Interviewer: How does a binder grip a surface where acidic side chains, which are costly to take out of water, lie among tyrosines, leucines and prolines? That is the problem at this site on an N-acetyltransferase from Halobacteria.

The target sequence is: MSEYAVREELPTPETFVALREAAGMAERSVEAVERGLPNTVYGVTAVHEPTGDVVGMGRIVGDDGSVYHLCDMAVHPDHQRRGLGSRMMDALMAYVEETAPPSAYVNLMADVDGFYERWGFEATAPASEGMYYRVE

The starting design, a helical minibinder of 83 residues, is: NALEREIEELEKILEKLKKQNKAVKAAKKRNEAAAAAAGGSTAALDAIEDFLDHPLSVIRRQLRAVSKALMALKYIRNRLREQ

Co-folded model of the target and the binder:
């Protein structure tokens, strides 16, 4: 645990792509990543201090006021189950707590049960459901 | 170098703003508790909120601006280091 740092910064595009691939997440084109990362509201990385490797990431996109979307939560498989996801979530939600005005909407697409509820997230079902579209 | 110095200066500002935010929030909580203990009316609690919510809004705006600047500068720095 003490061998990792959570830093208030974004990964490079190359690191972003590598972490998504390692975590088995859907591919993002280089163009999408290079254009999209600079528009991030707030982001963090997890760094393995002994090697200097960036082994985790998470970020918030949105308008930095009324809507906050948490996304790109990933931890490299070799560094999972060490609490890094929780530490990164703590940092992301601290940003929201410190800066978001009342009534701001904060959402994410959960790929696991029982994790995000710790920070107060609730399923939108049955009132609504998540929907997606992939640009080809 | 100049980029690293700017990052360091903004990090100092961010820490100061976080401390100010924490202090104002604590002051608001203390004043609300004191008003409630003295039999505070809704009007008294509303006045405390009005007095302290403006500074909190200003601090939140400043926190956001500094955080955005830091994110951008660190992103540029990290890309340059990989080249």
């Amino acid at each position: 645990m003490s061998e990792y740092a959570v830093r208030e910064e974004l990964p490079t595009p190359e690191t972003f792509v590598a972490l998504r691939e390692a975590a088995g997440m859907a591919e993002r084109s280089v163009e999408a990543v290079e254009r999209g990362l600079p528009n991030t509201v707030y982001g963090v990385t997890a760094v393995h201090e002994p090697t200097g490797d960036v082994v985790g990431m998470g970020r918030i996109v949105g308008d930095d006021g009324s809507v906050y979307h948490l996304c790109d939560m990933a931890v490299h498989p070799d560094h999972q189950r060490r609490g890094l996801g929780s530490r990164m979530m703590d940092a992301l939600m601290a940003y929201v707590e410190e800066t978001a005005p009342p009534s701001a909407y904060v959402n994410l697409m959960a790929d696991v049960d029982g994790f995000y509820e710790r920070w107060g997230f609730e399923a939108t079902a049955p009132a609504s459901e998540g929907m997606y579209y992939r640009v080809e | 170098n100049a980029l690293e110095r700017e990052i360091e200066e903004l990090e100092k500002i961010l820490e100061k703003l976080k401390k100010q935010n924490k202090a104002v929030k604590a002051a608001k909580k203390r004043n609300e508790a004191a008003a409630a203990a003295a039999g505070g009316s809704t009007a008294a609690l509303d006045a405390i909120e009005d007095f302290l919510d403006h500074p909190l809004s200003v601090i939140r705006r400043q926190l956001r601006a500094v955080s955005k600047a830091l994110m951008a500068l660190k992103y540029i720095r990290n890309r340059l280091r990989e080249q």

Designer: Every structure and binding outcome here comes from computation, with nothing measured. Each step is compared with the parent sequence, meaning the best design so far.

Interviewer: What does K18→G do in the binder's first helix?

Designer: K18 forms a salt bridge with target E8 and rests against target E98. With glycine, predicted affinity is lower. G18 makes no lasting contact, so losing the long, positive side chain is the likely cause.

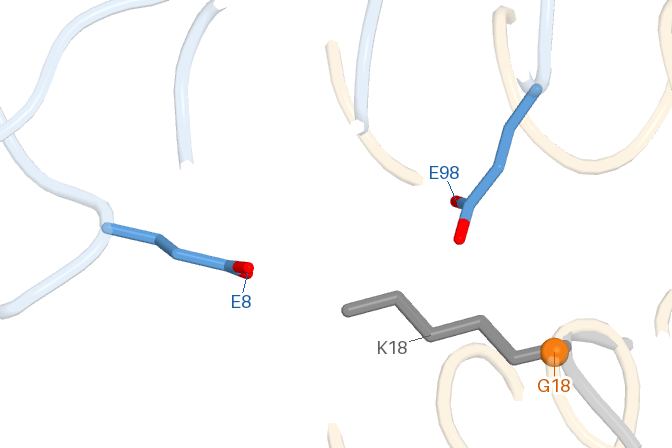
K18→G near target E8 and E98, with the old side chain gray, the new one orange and target residues blue. These views use one predicted model apiece and draw its polar contacts as dashes; only those that persist from model to model count as bonds in the text.

Interviewer: And A72→P with K74→R, in the second helix?

Designer: A72 has no steady partner, while K74 hydrogen-bonds to the backbone of target E8 and lies against E9. Predicted affinity decreases sharply, and the binder cannot be placed reliably. Proline may disrupt the helix, but the two effects cannot be separated.

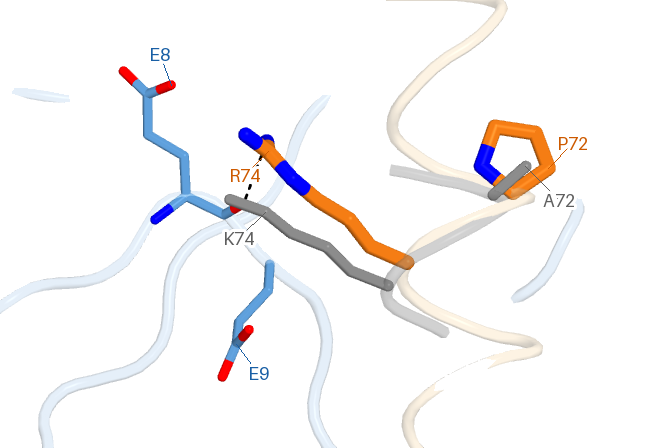
A72→P and K74→R, with target E8 and E9.

Interviewer: What about L63→E?

Designer: L63 sits against target E98. The replacement is predicted to impair binding and leaves the bound arrangement uncertain. Repulsion between the glutamates is a plausible reason.

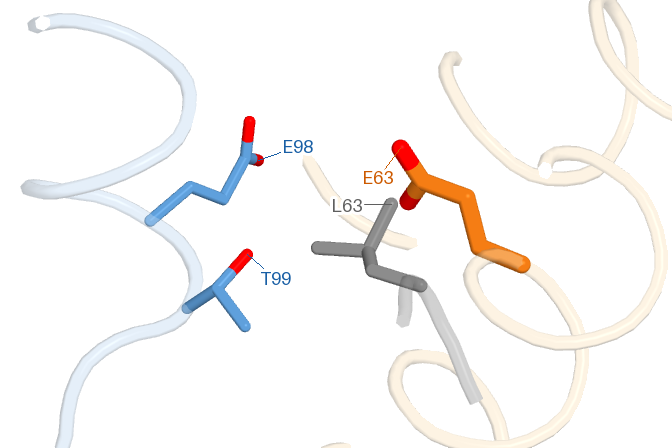
L63→E beside target E98 and T99.

Interviewer: How does M71→Y fare?

Designer: M71 nestles among target E8, E9, Y42 and G43. The modelled interaction gets much weaker, with no dependable docking. A rigid ring probably cannot fit where flexible methionine does.

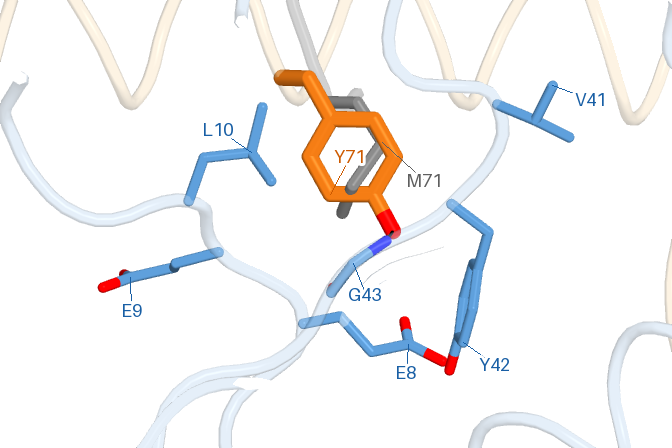
M71→Y among target E8, E9, Y42 and G43.

Interviewer: What happens with K18→R?

Designer: The lysine contacts target E8 and E98, pairing its charge only with E8. Predicted affinity is higher with arginine, which enters the parent sequence. R18 forms salt bridges with both glutamates, probably helped by its broad charged group, and binder K25 gains one with target E97.

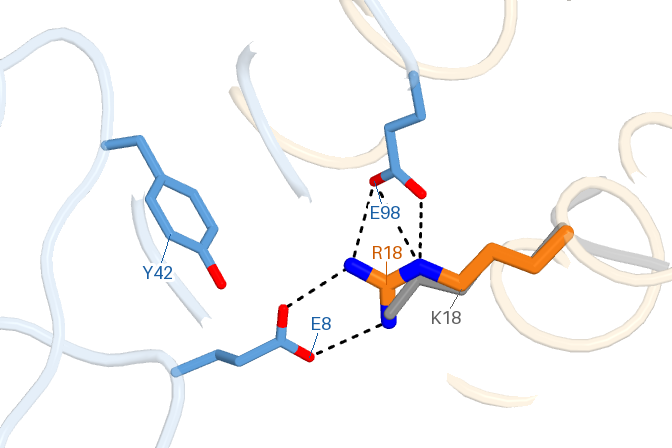
K18→R with target E8, Y42 and E98.

Interviewer: And L63→K?

Designer: Replacing the leucine that leans on target E98 is predicted to diminish binding. K63 does form a salt bridge with E98, but binder R18 loses its close packing there. Since either charge does worse, this position seems to prefer a nonpolar side chain.

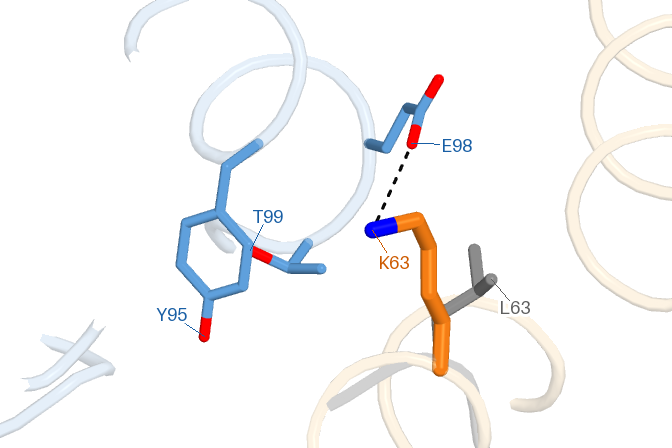
L63→K near target Y95, E98 and T99.

Interviewer: What comes of pairing R60→K with K74→A?

Designer: R60 lies along target E98 and T99, and K74 holds the target's E8 backbone and touches E9. Predicted affinity is far lower. K60 keeps those neighbours, but A74 only grazes E9, and binder K25 and L63 lose contacts. Shortening K74 looks costly, though this step alone cannot establish that.

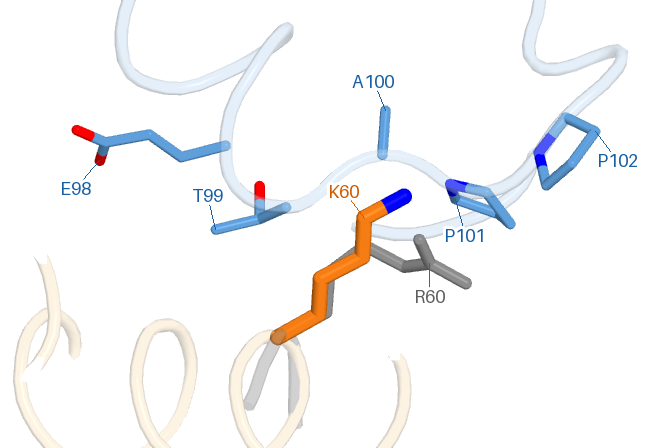
R60→K beside target E98, T99 and A100.

Interviewer: What does S67→F do?

Designer: S67 hardly reaches target Y42 and Y95. The modelled interaction gets stronger, and F67 is carried forward. Its ring settles against both tyrosines and target T99, probably burying surface that serine leaves uncovered.

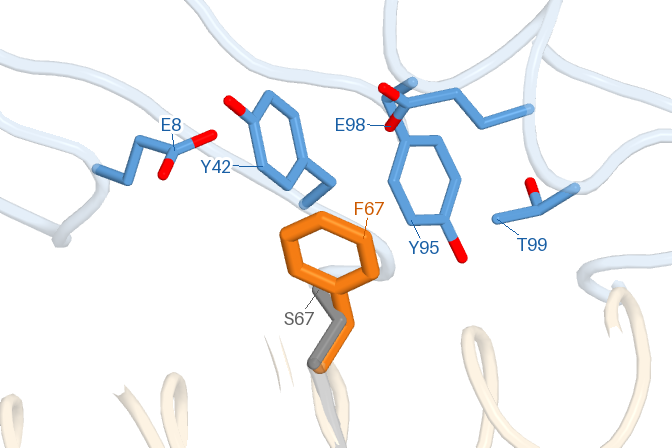
S67→F with target Y42, Y95 and T99.

Interviewer: And R60→K by itself?

Designer: In this parent sequence, R60 touches target E98, T99 and P101. Predicted affinity is about the same, so arginine stays. K60 keeps E98 and T99 and hydrogen-bonds to the backbone of target A100. That tolerance points to K74→A as the likelier culprit in the earlier pair.

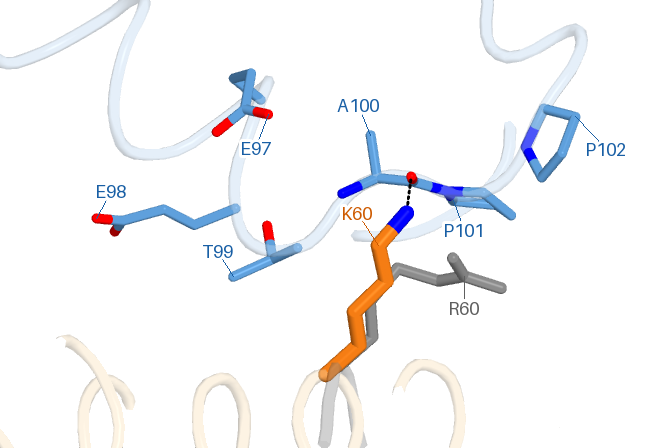
R60→K alongside target residues E97 through P102.

Interviewer: How about R79→E?

Designer: R79 rests on target P13. The modelled interaction is essentially unchanged, and the replacement is not kept. E79 touches the same proline, suggesting that charge matters little here.

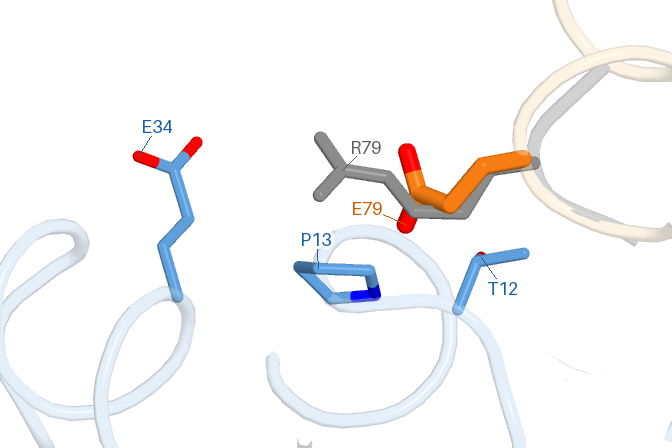
R79→E near target T12, P13 and E34.

Interviewer: What follows from R77→Q with E82→Y?

Designer: R77 forms a salt bridge with target E9, while E82 hydrogen-bonds to target T12 near the like-charged E14. Predicted affinity decreases. Q77 has no stable contact, and Y82 meets T12 without the hydrogen bond. Either lost polar interaction could be responsible.

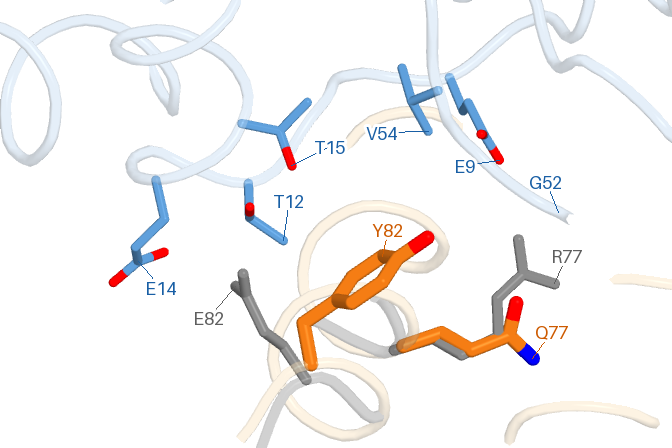
R77→Q and E82→Y, with target E9, T12 and E14.

Interviewer: And R18→E?

Designer: R18 bridges target E8 and E98. Reversing its charge is predicted to impair binding. The salt bridges vanish and E18 sits close to E98, consistent with this position needing a positive charge.

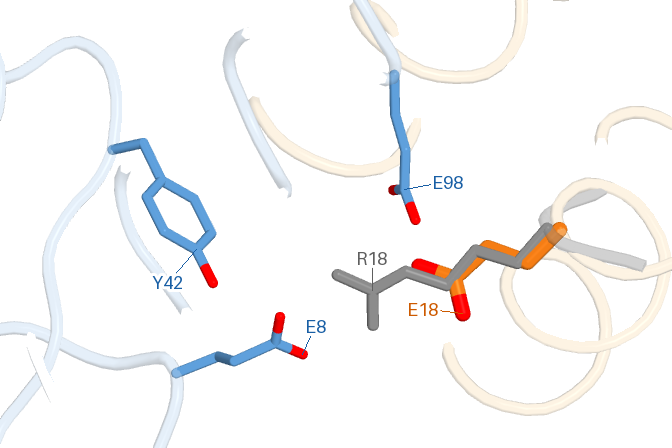
R18→E beside target E8, Y42 and E98.

Interviewer: What about R18→K together with L45→D?

Designer: R18 pairs with target E8 and E98, whereas L45 has no regular target contact. The modelled interaction gets weaker. K18 loses the E98 salt bridge, and D45 gains no partner. That fits the earlier preference for arginine, though aspartate might also unsettle its helix.

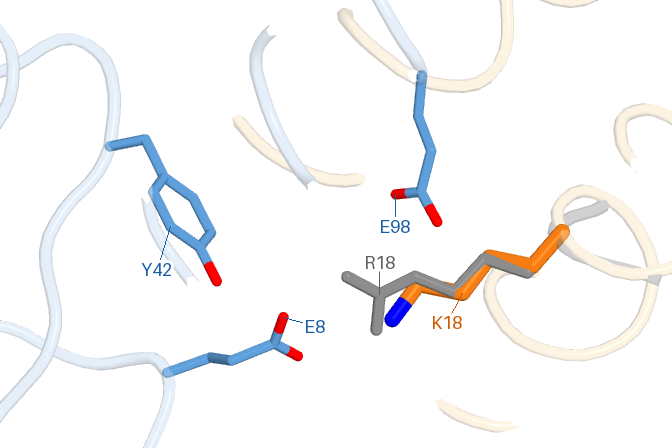
R18→K near target E8, Y42 and E98.

Interviewer: How do N21→H and R60→K fare together?

Designer: N21 just brushes target E98, and R60 contacts target E98, T99 and P101. The pair is predicted to improve binding, and both join the parent sequence. H21 presses against E98, while K60 hydrogen-bonds to the target backbone at E97 and A100. Because R60→K alone changes little, histidine probably supplies the gain, by itself or in concert with lysine.

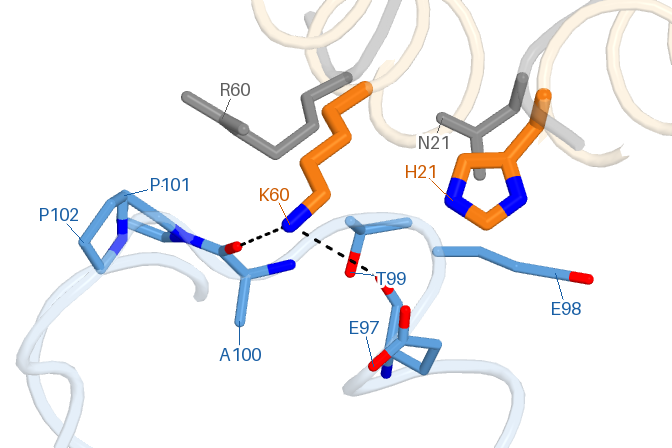
N21→H and R60→K, with target E97, E98, T99 and A100.

Interviewer: What does I59→L do?

Designer: I59 makes no sustained contact with the target. Predicted affinity holds about level, so isoleucine remains. L59 finds no partner either, as might be expected of a similar side chain outside the interface.

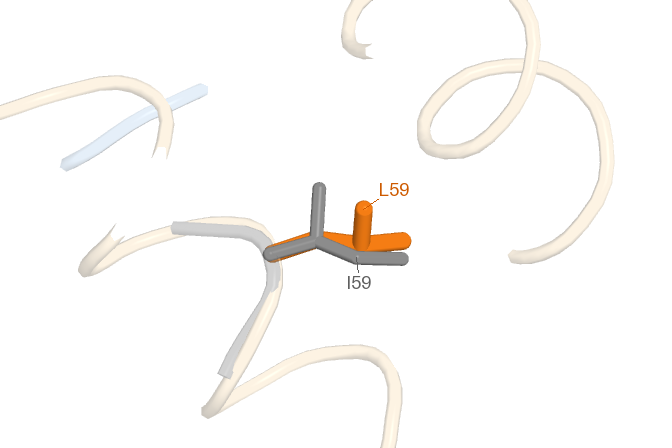
I59→L, with no target residue close enough to be drawn.

Interviewer: And L63→F with F67→W?

Designer: L63 touches target E98, and F67 lies against target Y42, Y95 and T99. This step is predicted to diminish binding greatly, and no trustworthy bound arrangement emerges. Enlarging side chains one helical turn apart may crowd the interface, but neither can be blamed individually.

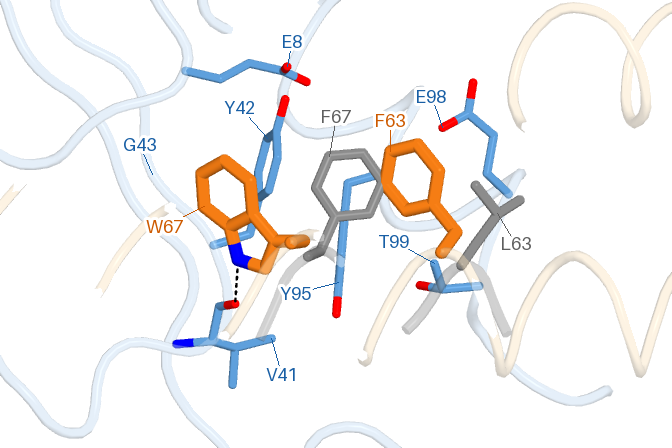
L63→F and F67→W among target Y42, Y95, E98 and T99.

Interviewer: What happens with K16→R?

Designer: K16 does not steadily engage the target. The modelled interaction scarcely changes, and the parent sequence stands. R16 also lacks a partner, which probably explains why the swap that helps at binder position 18 does little here.

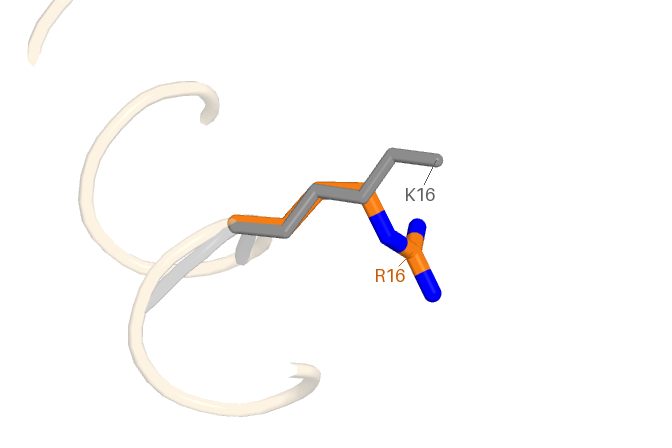
K16→R, with no target residue within drawing range.

Interviewer: How about N78→V?

Designer: N78 hydrogen-bonds to target E9 and the backbone of target L10. Predicted affinity is roughly unchanged, and asparagine is retained. V78 gives up those bonds and rests on target T12, while binder M71 shifts its contacts. The new packing may offset the loss.

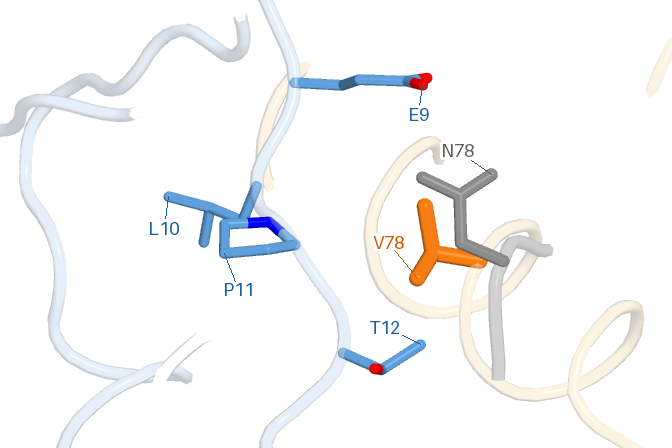
N78→V beside target E9, L10, P11 and T12.

Interviewer: And N78→Y?

Designer: The asparagine has those same bonds to target E9 and L10. With tyrosine, predicted affinity decreases steeply. Y78 also meets target T12, but binder Y75 loses target L10 and P13, and binder M71 loses target E9. Since valine is tolerated without the hydrogen bonds, the ring's bulk is the likelier problem.

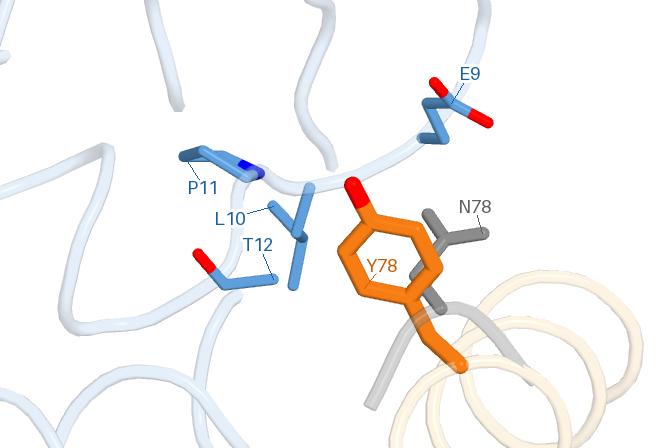
N78→Y beside target E9, L10, P11 and T12.

Interviewer: Which design comes out best overall?

Designer: The one carrying K18→R, N21→H, R60→K and S67→F. Its predicted affinity is far higher than the starting design's, and its interface is modelled with confidence.

Its sequence is: NALEREIEELEKILEKLRKQHKAVKAAKKRNEAAAAAAGGSTAALDAIEDFLDHPLSVIKRQLRAVFKALMALKYIRNRLREQ

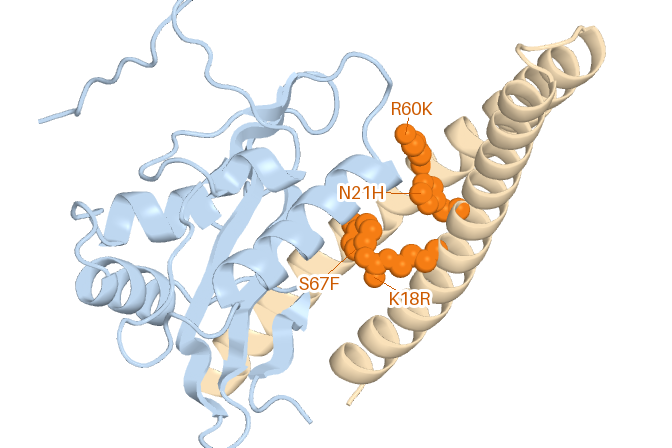
The final complex, with the target pale blue, the binder pale orange and side chains that differ from the start as orange spheres.

Interviewer: So what does this target want from a binder?

Designer: The predictions favor positive side chains placed to meet the target's acids. Arginine does best of the residues tried at binder position 18, spanning target E8 and E98. Binder K25, R64 and R77 pair with target E97, D64 and E9 respectively, and binder K74 holds the target's E8 backbone. Binder H21 beside target E98 is favored in combination with K60.

They also favor closely fitted nonpolar side chains: on the binder, leucine at 63, phenylalanine at 67 against target Y42 and Y95, and flexible methionine at 71. Binder Y75 covers target L10, P13, L37 and P38, although no step tests it. Binder position 78 suits something compact, such as asparagine or valine, while 16, 59 and 79 tolerate the replacements tried.

In the binder, the predictions argue against glycine or an acid at 18, either charge at 63, and tyrosine at 71 or 78. Paired replacements add less specific warnings against proline in the contact helix, shortening K74, enlarging 63 and 67 together, and giving up the polar contacts of R77 and E82 together.